# Side-chain recognition between a minibinder and an Erwiniaceae toxin

A tryptophan lay on the helical surface of the target, a toxin from Erwiniaceae, with a tyrosine and an isoleucine nearby and charged and polar residues around them. Variants of a 91-residue minibinder were compared at this site. All structures and binding effects described here were predicted by computation, and none was measured.

Target sequence: MKRTIIVQPEAQEDLSDIWIYGYRNFGEDQANLYNLKFDKIFSRLVSNELGRRRYEIGNKVFSIPCGQHVIYYKTEINDIFIGRILHHSQDTAAFIFDNQLF

Starting binder sequence: SYEEKYRETLRLLGILAEVDDPKLRAEVEEAARRYREAKERAERAGIPFDIYLQDREVNRRLLGVAIKVERSPKATPEQKRAGRELIELLR

The predicted pose of the binder on its target:
Amino acid sequence: MKRTIIVQPEAQEDLSDIWIYGYRNFGEDQANLYNLKFDKIFSRLVSNELGRRRYEIGNKVFSIPCGQHVIYYKTEINDIFIGRILHHSQDTAAFIFDNQLF
Amino acid sequence: SYEEKYRETLRLLGILAEVDDPKLRAEVEEAARRYREAKERAERAGIPFDIYLQDREVNRRLLGVAIKVERSPKATPEQKRAGRELIELLR
Repeated sequence: MKRTIIVQPEAQEDLSDIWIYGYRNFGEDQANLYNLKFDKIFSRLVSNELGRRRYEIGNKVFSIPCGQHVIYYKTEINDIFIGRILHHSQDTAAFIFDNQLF
Repeated sequence: SYEEKYRETLRLLGILAEVDDPKLRAEVEEAARRYREAKERAERAGIPFDIYLQDREVNRRLLGVAIKVERSPKATPEQKRAGRELIELLR
């Protein structure tokens, strides 16, 4: 079964912030290479469940590490919702338990 | 709205396209061209244009030229402000 990747607004901002940070600190090539890691994970999620189930956050919510970040996503029958992409040092309950993100 | 965001993005790109650096100006013009092409693809598909969902490479190209103009010693204060505004609009 093939699902559609839907990057939610908050995760879109996370990706942009990550890319901008990378660009400003390490240059465009490094920012692009780092962001390619996320694209590769998204492609694999289309037909596979790769991450760790996070039932404490919500039904069908998963997390998967990518570089120095963790991708939080929810699976549905036809869609995968990318809710947040957070630096591993930011993995606090305050960011994860906000049901409005999912 | 997505339409307001599209119009504002083009307005800011127009300001950036006046930078006194022919190579950077060409990069801004290319980013604008690809952005308009992405909008046209969304319209043909009958879907709302959302650059984040439809073409992240185009979005990154826009952010890249905004950063380059913001940092350019050849950019005017107005052009640098437009770069910062575009980054905030598209982040």

In the starting design, the binder's third helix made most of the contacts. Its R60 and L63 rested on target W19, and its I67 and K68 on target Y23. Binder R56 formed a salt bridge with target D39 and lay against F42, while binder E70 and R71 both met target R24. From the binder's loops, Y52 touched target Q12 and the terminal R91 paired with target D17.

Each design carried one mutation and was compared with the parent, meaning the best design up to that point. Mutations always refer to the binder.

## 1. G64→Y

The mutation G64→Y was predicted to destabilize the complex. In the parent, this third-helix glycine only grazed target W19 and Y23. With tyrosine, the binder could not be placed reliably, perhaps because a large ring had no room so close to two aromatic side chains. Glycine was retained.

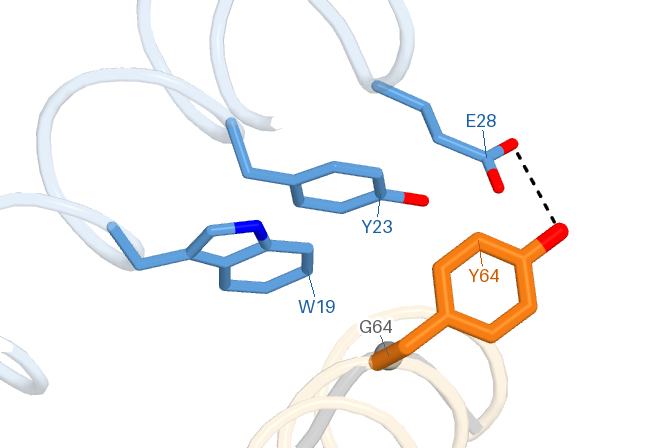
G64→Y beside target W19, Y23 and E28, with the old residue in gray, the new side chain in orange and target residues in blue. Only one of the repeated predictions is pictured each time, with dashes for its possible hydrogen bonds; the text goes by what most predictions agree on, which may be fewer bonds.

## 2. R91→H

The predicted effect of R91→H, at the binder's C terminus, was negative. Arginine had formed a salt bridge with target D17, whereas the histidine design had no dependable binding geometry. Histidine is shorter and mostly uncharged at neutral pH, so it was probably a poorer partner for the carboxylate.

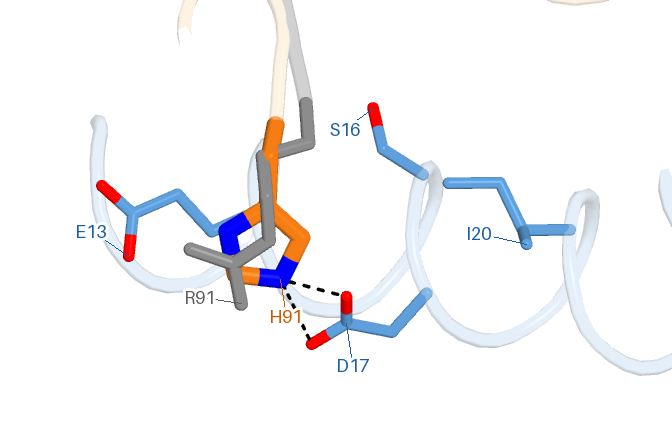
R91→H with target E13, S16, D17 and I20.

## 3. K68→I

In the third helix, K68→I had a negative predicted effect. The lysine had lain against target Y23, but the variant's contacts were uncertain. Lysine can lay its flexible carbon chain along a ring while keeping its charge in water, an arrangement that the short, branched isoleucine may have been unable to replace.

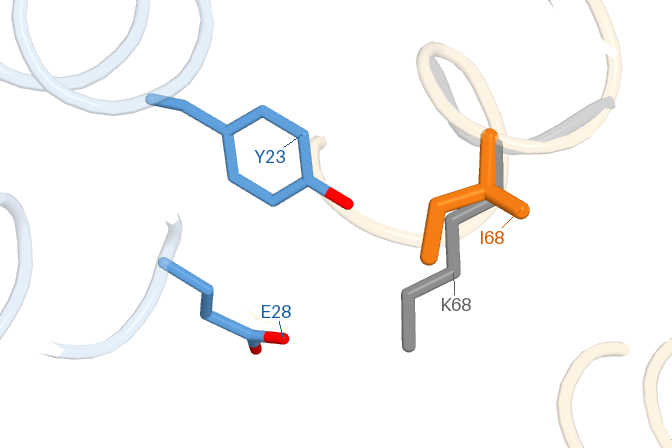
K68→I near target Y23 and E28, with the variant superimposed on the parent's pose.

## 4. R91→P

Ending the chain in proline, R91→P, was predicted to destabilize the complex. No convincing bound arrangement emerged. Proline has neither the reach nor the charge that had paired arginine with target D17, and it may also have constrained the end of the backbone.

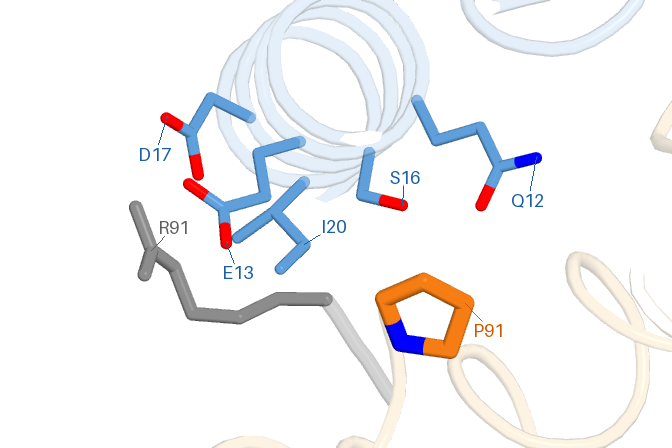
R91→P with target Q12, E13, S16, D17 and I20.

## 5. R91→I

For R91→I, the predicted effect was negative. Isoleucine could not supply the salt bridge to target D17, and the binder's position became uncertain. Hydrophobic bulk appeared to be no substitute for a positive charge beside this acidic residue, and the parent kept R91.

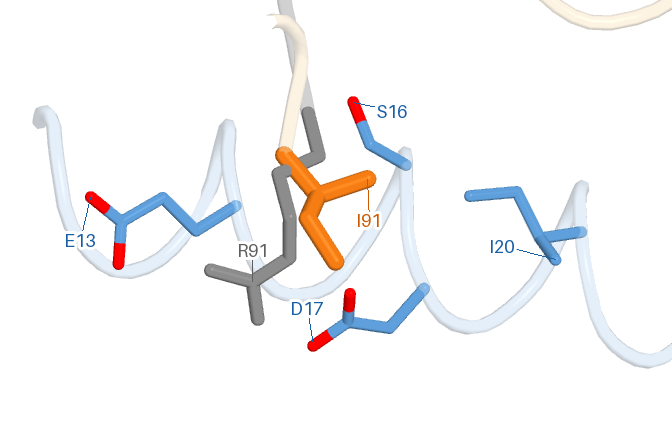
R91→I beside target E13, S16, D17 and I20.

## 6. R60→S

Shortening a third-helix side chain with R60→S was predicted to make the complex less stable. Arginine had rested against target W19, while the serine design could not be positioned with confidence. A side chain so small probably left the broad tryptophan ring poorly covered.

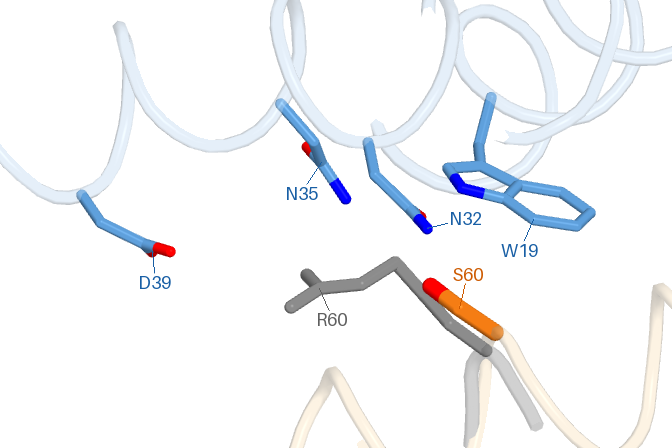
R60→S with target W19, N32, N35 and D39.

## 7. R56→G

The R56→G mutation had a negative predicted effect, leaving the starting design as the parent. Arginine had both paired with target D39 and lain against F42. The variant gave no trustworthy geometry, but glycine has no side chain for either role, and its flexibility may also have weakened the third helix.

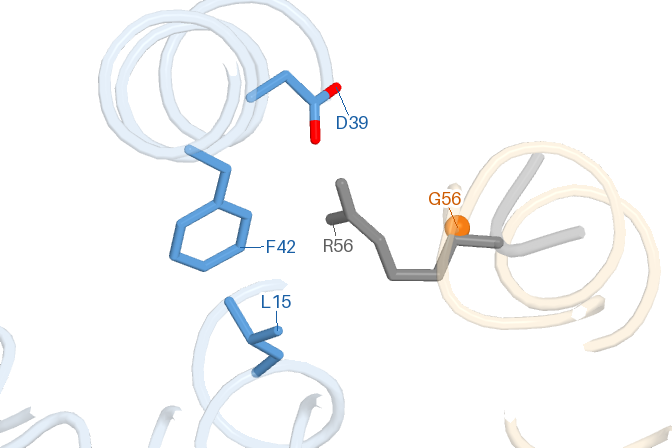
R56→G near target L15, D39 and F42.

## 8. R60→F

The substitution R60→F was predicted to stabilize the complex greatly. Phenylalanine preserved arginine's contact with target W19 and added packing against N35. A rigid, nonpolar ring plausibly suited the tryptophan better than a flexible chain whose charged tip is costly to withdraw from water. This design became the parent.

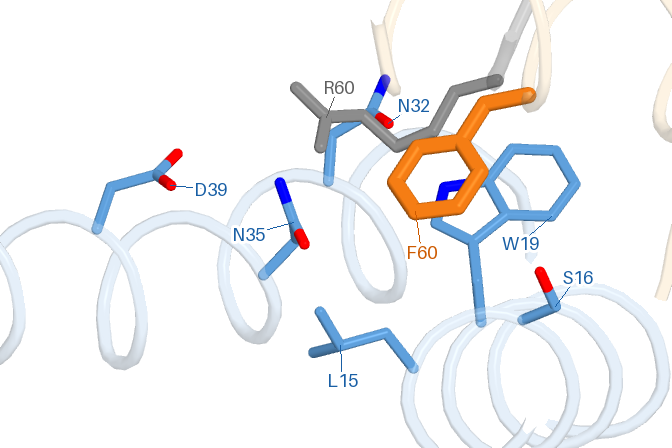
R60→F among target L15, S16, W19, N32, N35 and D39.

## 9. L53→A

Trimming a loop residue with L53→A had a positive predicted effect. Leucine had made no consistent contact with the target, and alanine merely brushed target Q12, so the contacts did not explain the gain. A53 was carried forward together with F60.

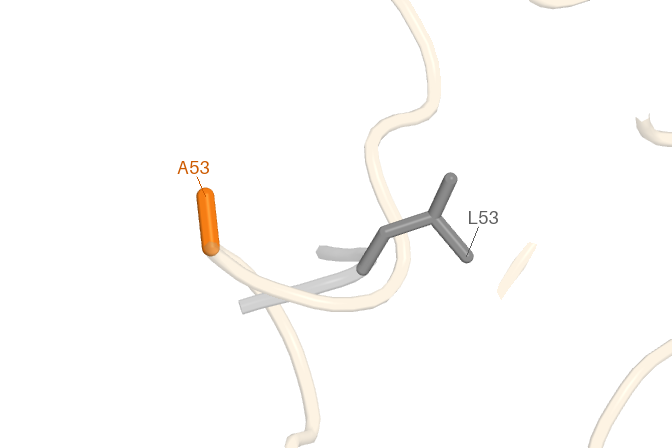
L53→A, with the earlier binder superimposed on the new pose and no target residue near enough to be drawn.

## 10. R71→Y

The R71→Y mutation, in the third helix, was predicted to destabilize the complex. Arginine had lain against target R24 despite their like charges. Tyrosine removed that pairing and formed a hydrogen bond to R24, but no longer packed against it. The lost packing may have outweighed the apparent electrostatic relief, and R71 stayed.

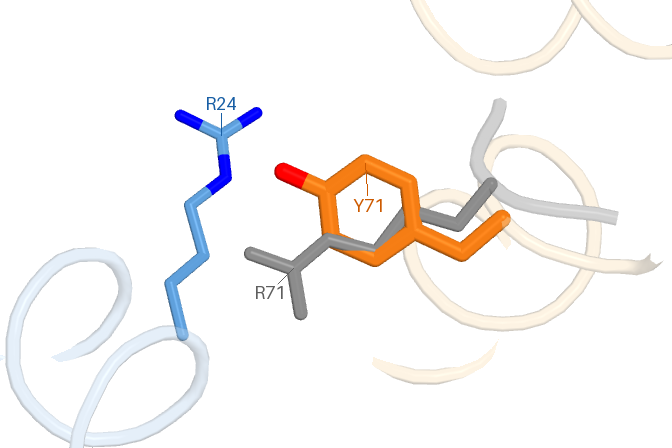
R71→Y beside target R24.

## 11. R91→K

Exchanging one positive residue for another, R91→K, had a negative predicted effect. In this parent, R91 lay against target E13 and formed salt bridges with both E13 and D17. Lysine touched target E13 and I20 and kept the bridge to D17, but lost the one to E13. Arginine's broad guanidinium group was probably better able to span the carboxylates than lysine's compact amino group.

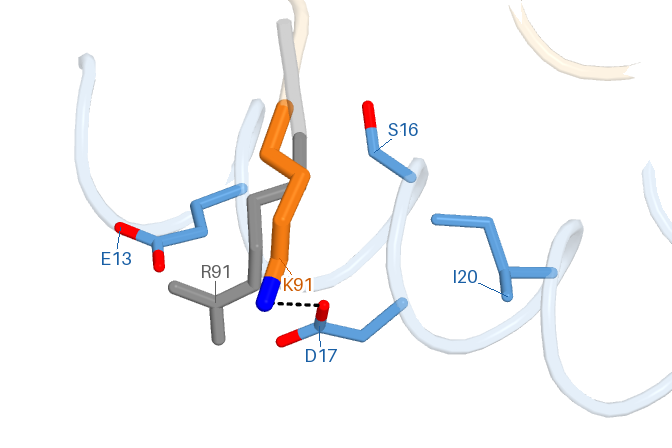
R91→K with target E13, S16, D17 and I20.

## 12. L63→F

With L63→F, the predicted effect was about neutral. Leucine, in the third helix, had contacted target W19 and I20, and phenylalanine retained both while also reaching S16. The position seemed to accept either hydrophobic shape, with no evident reward for the added contact. The parent kept leucine.

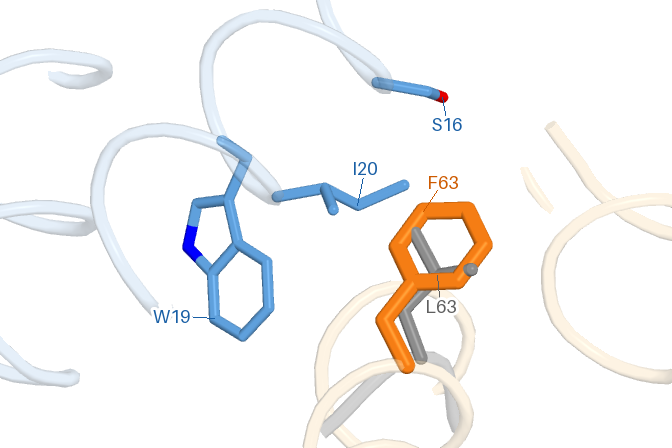
L63→F beside target S16, W19 and I20.

## 13. F60→M

The mutation F60→M was predicted to destabilize the complex severely. Methionine still met target W19 but lost phenylalanine's packing against N35. Together with the arginine and serine designs, this suggested that the position needed the breadth and rigidity of a ring, beyond hydrophobicity alone. F60 was retained.

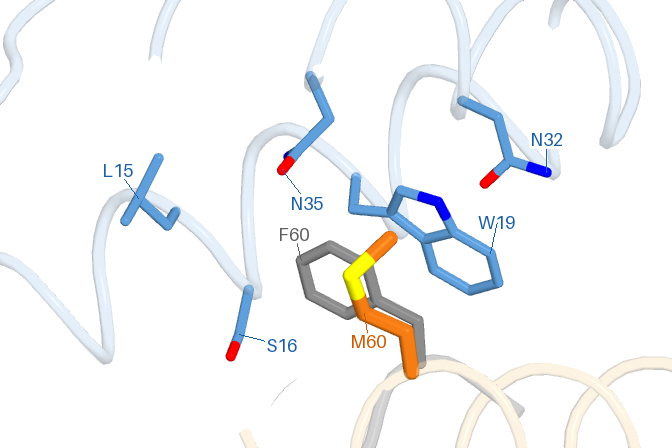
F60→M with target L15, S16, W19, N32 and N35.

## 14. R56→V

For R56→V, the predicted effect was strongly negative. The parent's arginine formed a hydrogen bond with target N35 and a salt bridge with D39, whereas valine made no persistent contact. As with glycine, the likely cause was the loss of a long, charged side chain able to reach this polar patch.

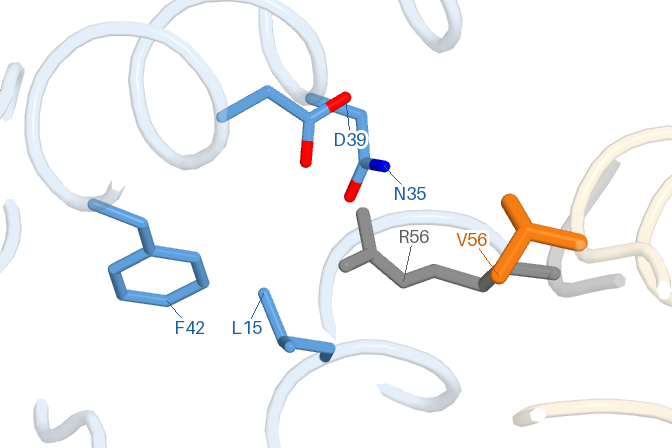
R56→V near target L15, N35, D39 and F42.

## 15. I67→V

Removing a single carbon with I67→V was predicted to destabilize the complex markedly. From the third helix, isoleucine had fitted against target I20, Y23 and R24, but valine reached only Y23. Both side chains are nonpolar and branch close to the backbone, so the penalty probably reflected incomplete filling of the space among these target residues.

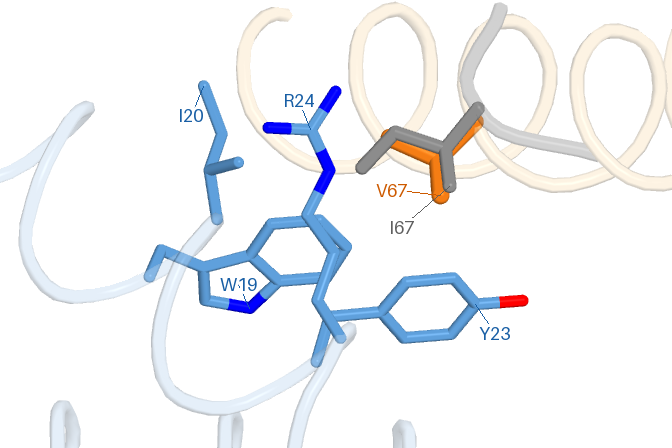
I67→V among target W19, I20, Y23 and R24.

## 16. R91→Q

A large negative effect was predicted for R91→Q. Where arginine had bridged target E13 and D17, glutamine left the binding mode unresolved. Its amide can donate hydrogen bonds but carries no charge, which supported the inference that polarity alone was insufficient at this acidic patch. The parent was unchanged.

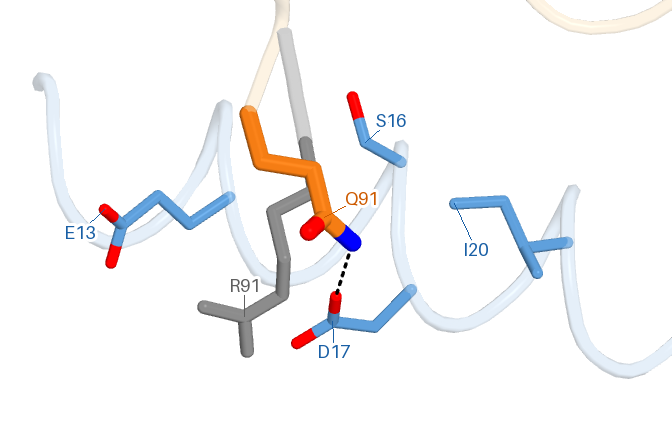
R91→Q with target E13, S16, D17 and I20.

## 17. Y52→R

The loop mutation Y52→R was predicted to stabilize the complex. Tyrosine had touched only target Q12, while arginine lay along both Q12 and E13. Elsewhere, binder R91 gained a backbone hydrogen bond to target S16. Either change could have helped, as could the added positive charge near E13, although R52 formed no salt bridge. This design became the parent.

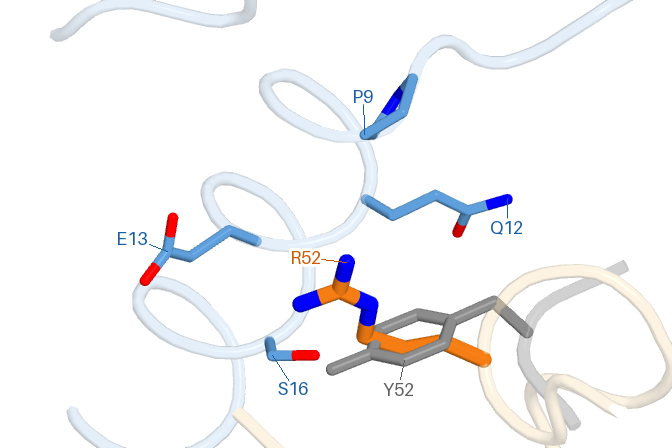
Y52→R beside target P9, Q12, E13 and S16.

## 18. R71→E

Reversing a charge with R71→E left the predicted stability essentially unchanged. In this parent, arginine lay against target R24 and formed a hydrogen bond to its backbone, at the price of bringing like charges together. Glutamate scarcely reached R24. More favorable electrostatics may have offset the lost contacts, a compensation that neutral tyrosine would have offered less fully. R71 was retained.

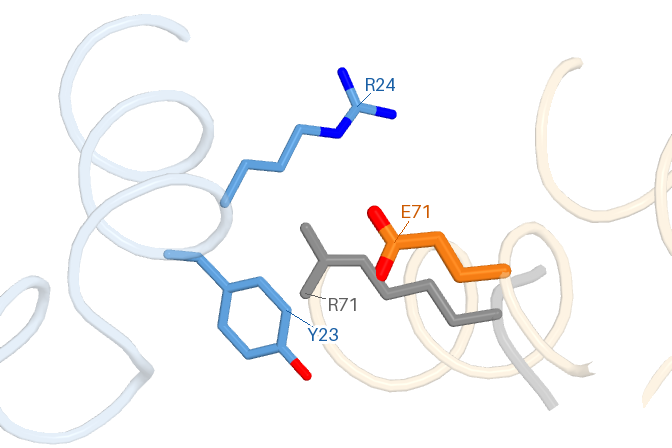
R71→E with target Y23 and R24.

## The final design

Design 17 was the best of the series. It combined Y52→R, L53→A and R60→F, and was predicted to form a far more stable complex than the starting design.

Final binder sequence: SYEEKYRETLRLLGILAEVDDPKLRAEVEEAARRYREAKERAERAGIPFDIRAQDREVNFRLLGVAIKVERSPKATPEQKRAGRELIELLR

Its interface was modelled with confidence. Binder F60 lay against target L15, W19 and N35, binder L63 against target W19 and I20, and binder I67 and K68 against target Y23. Around this core, salt bridges joined binder R56, K68 and E70 to target D39, E28 and R24, respectively. Binder R52 and R91 converged on target E13.

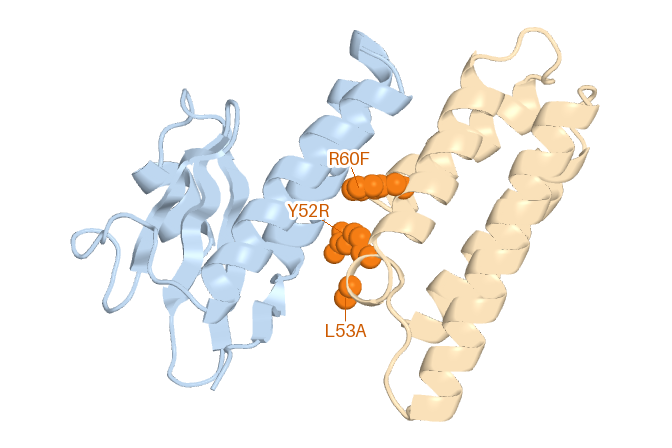
The whole final complex, with the target in pale blue, the binder in pale orange and the side chains that differ from the start as orange spheres.

## What the target wanted from a binder

The predictions favored a helix that covered target W19, I20 and Y23 with closely fitted nonpolar side chains. Phenylalanine was the best residue tried at binder position 60, and isoleucine was much preferred to valine at 67. Position 63 accepted leucine or phenylalanine. Nearby, glycine was favored over tyrosine at 64, and lysine over isoleucine at 68.

Around that core, the predictions favored long, positive side chains facing the target's acidic residues: binder R56 at target D39, binder R91 at target E13 and D17, and binder R52 beside target Q12 and E13. Position 91 was particularly selective, since even lysine fell short. Position 71 tolerated arginine or glutamate but disfavored tyrosine, and alanine was preferred to leucine at 53 for no clear structural reason.

The changes to avoid, according to these predictions, were shortening or neutralizing the binder's arginines at 56 and 91, giving up the ring at 60, placing a bulky ring at 64 and trimming the isoleucine at 67.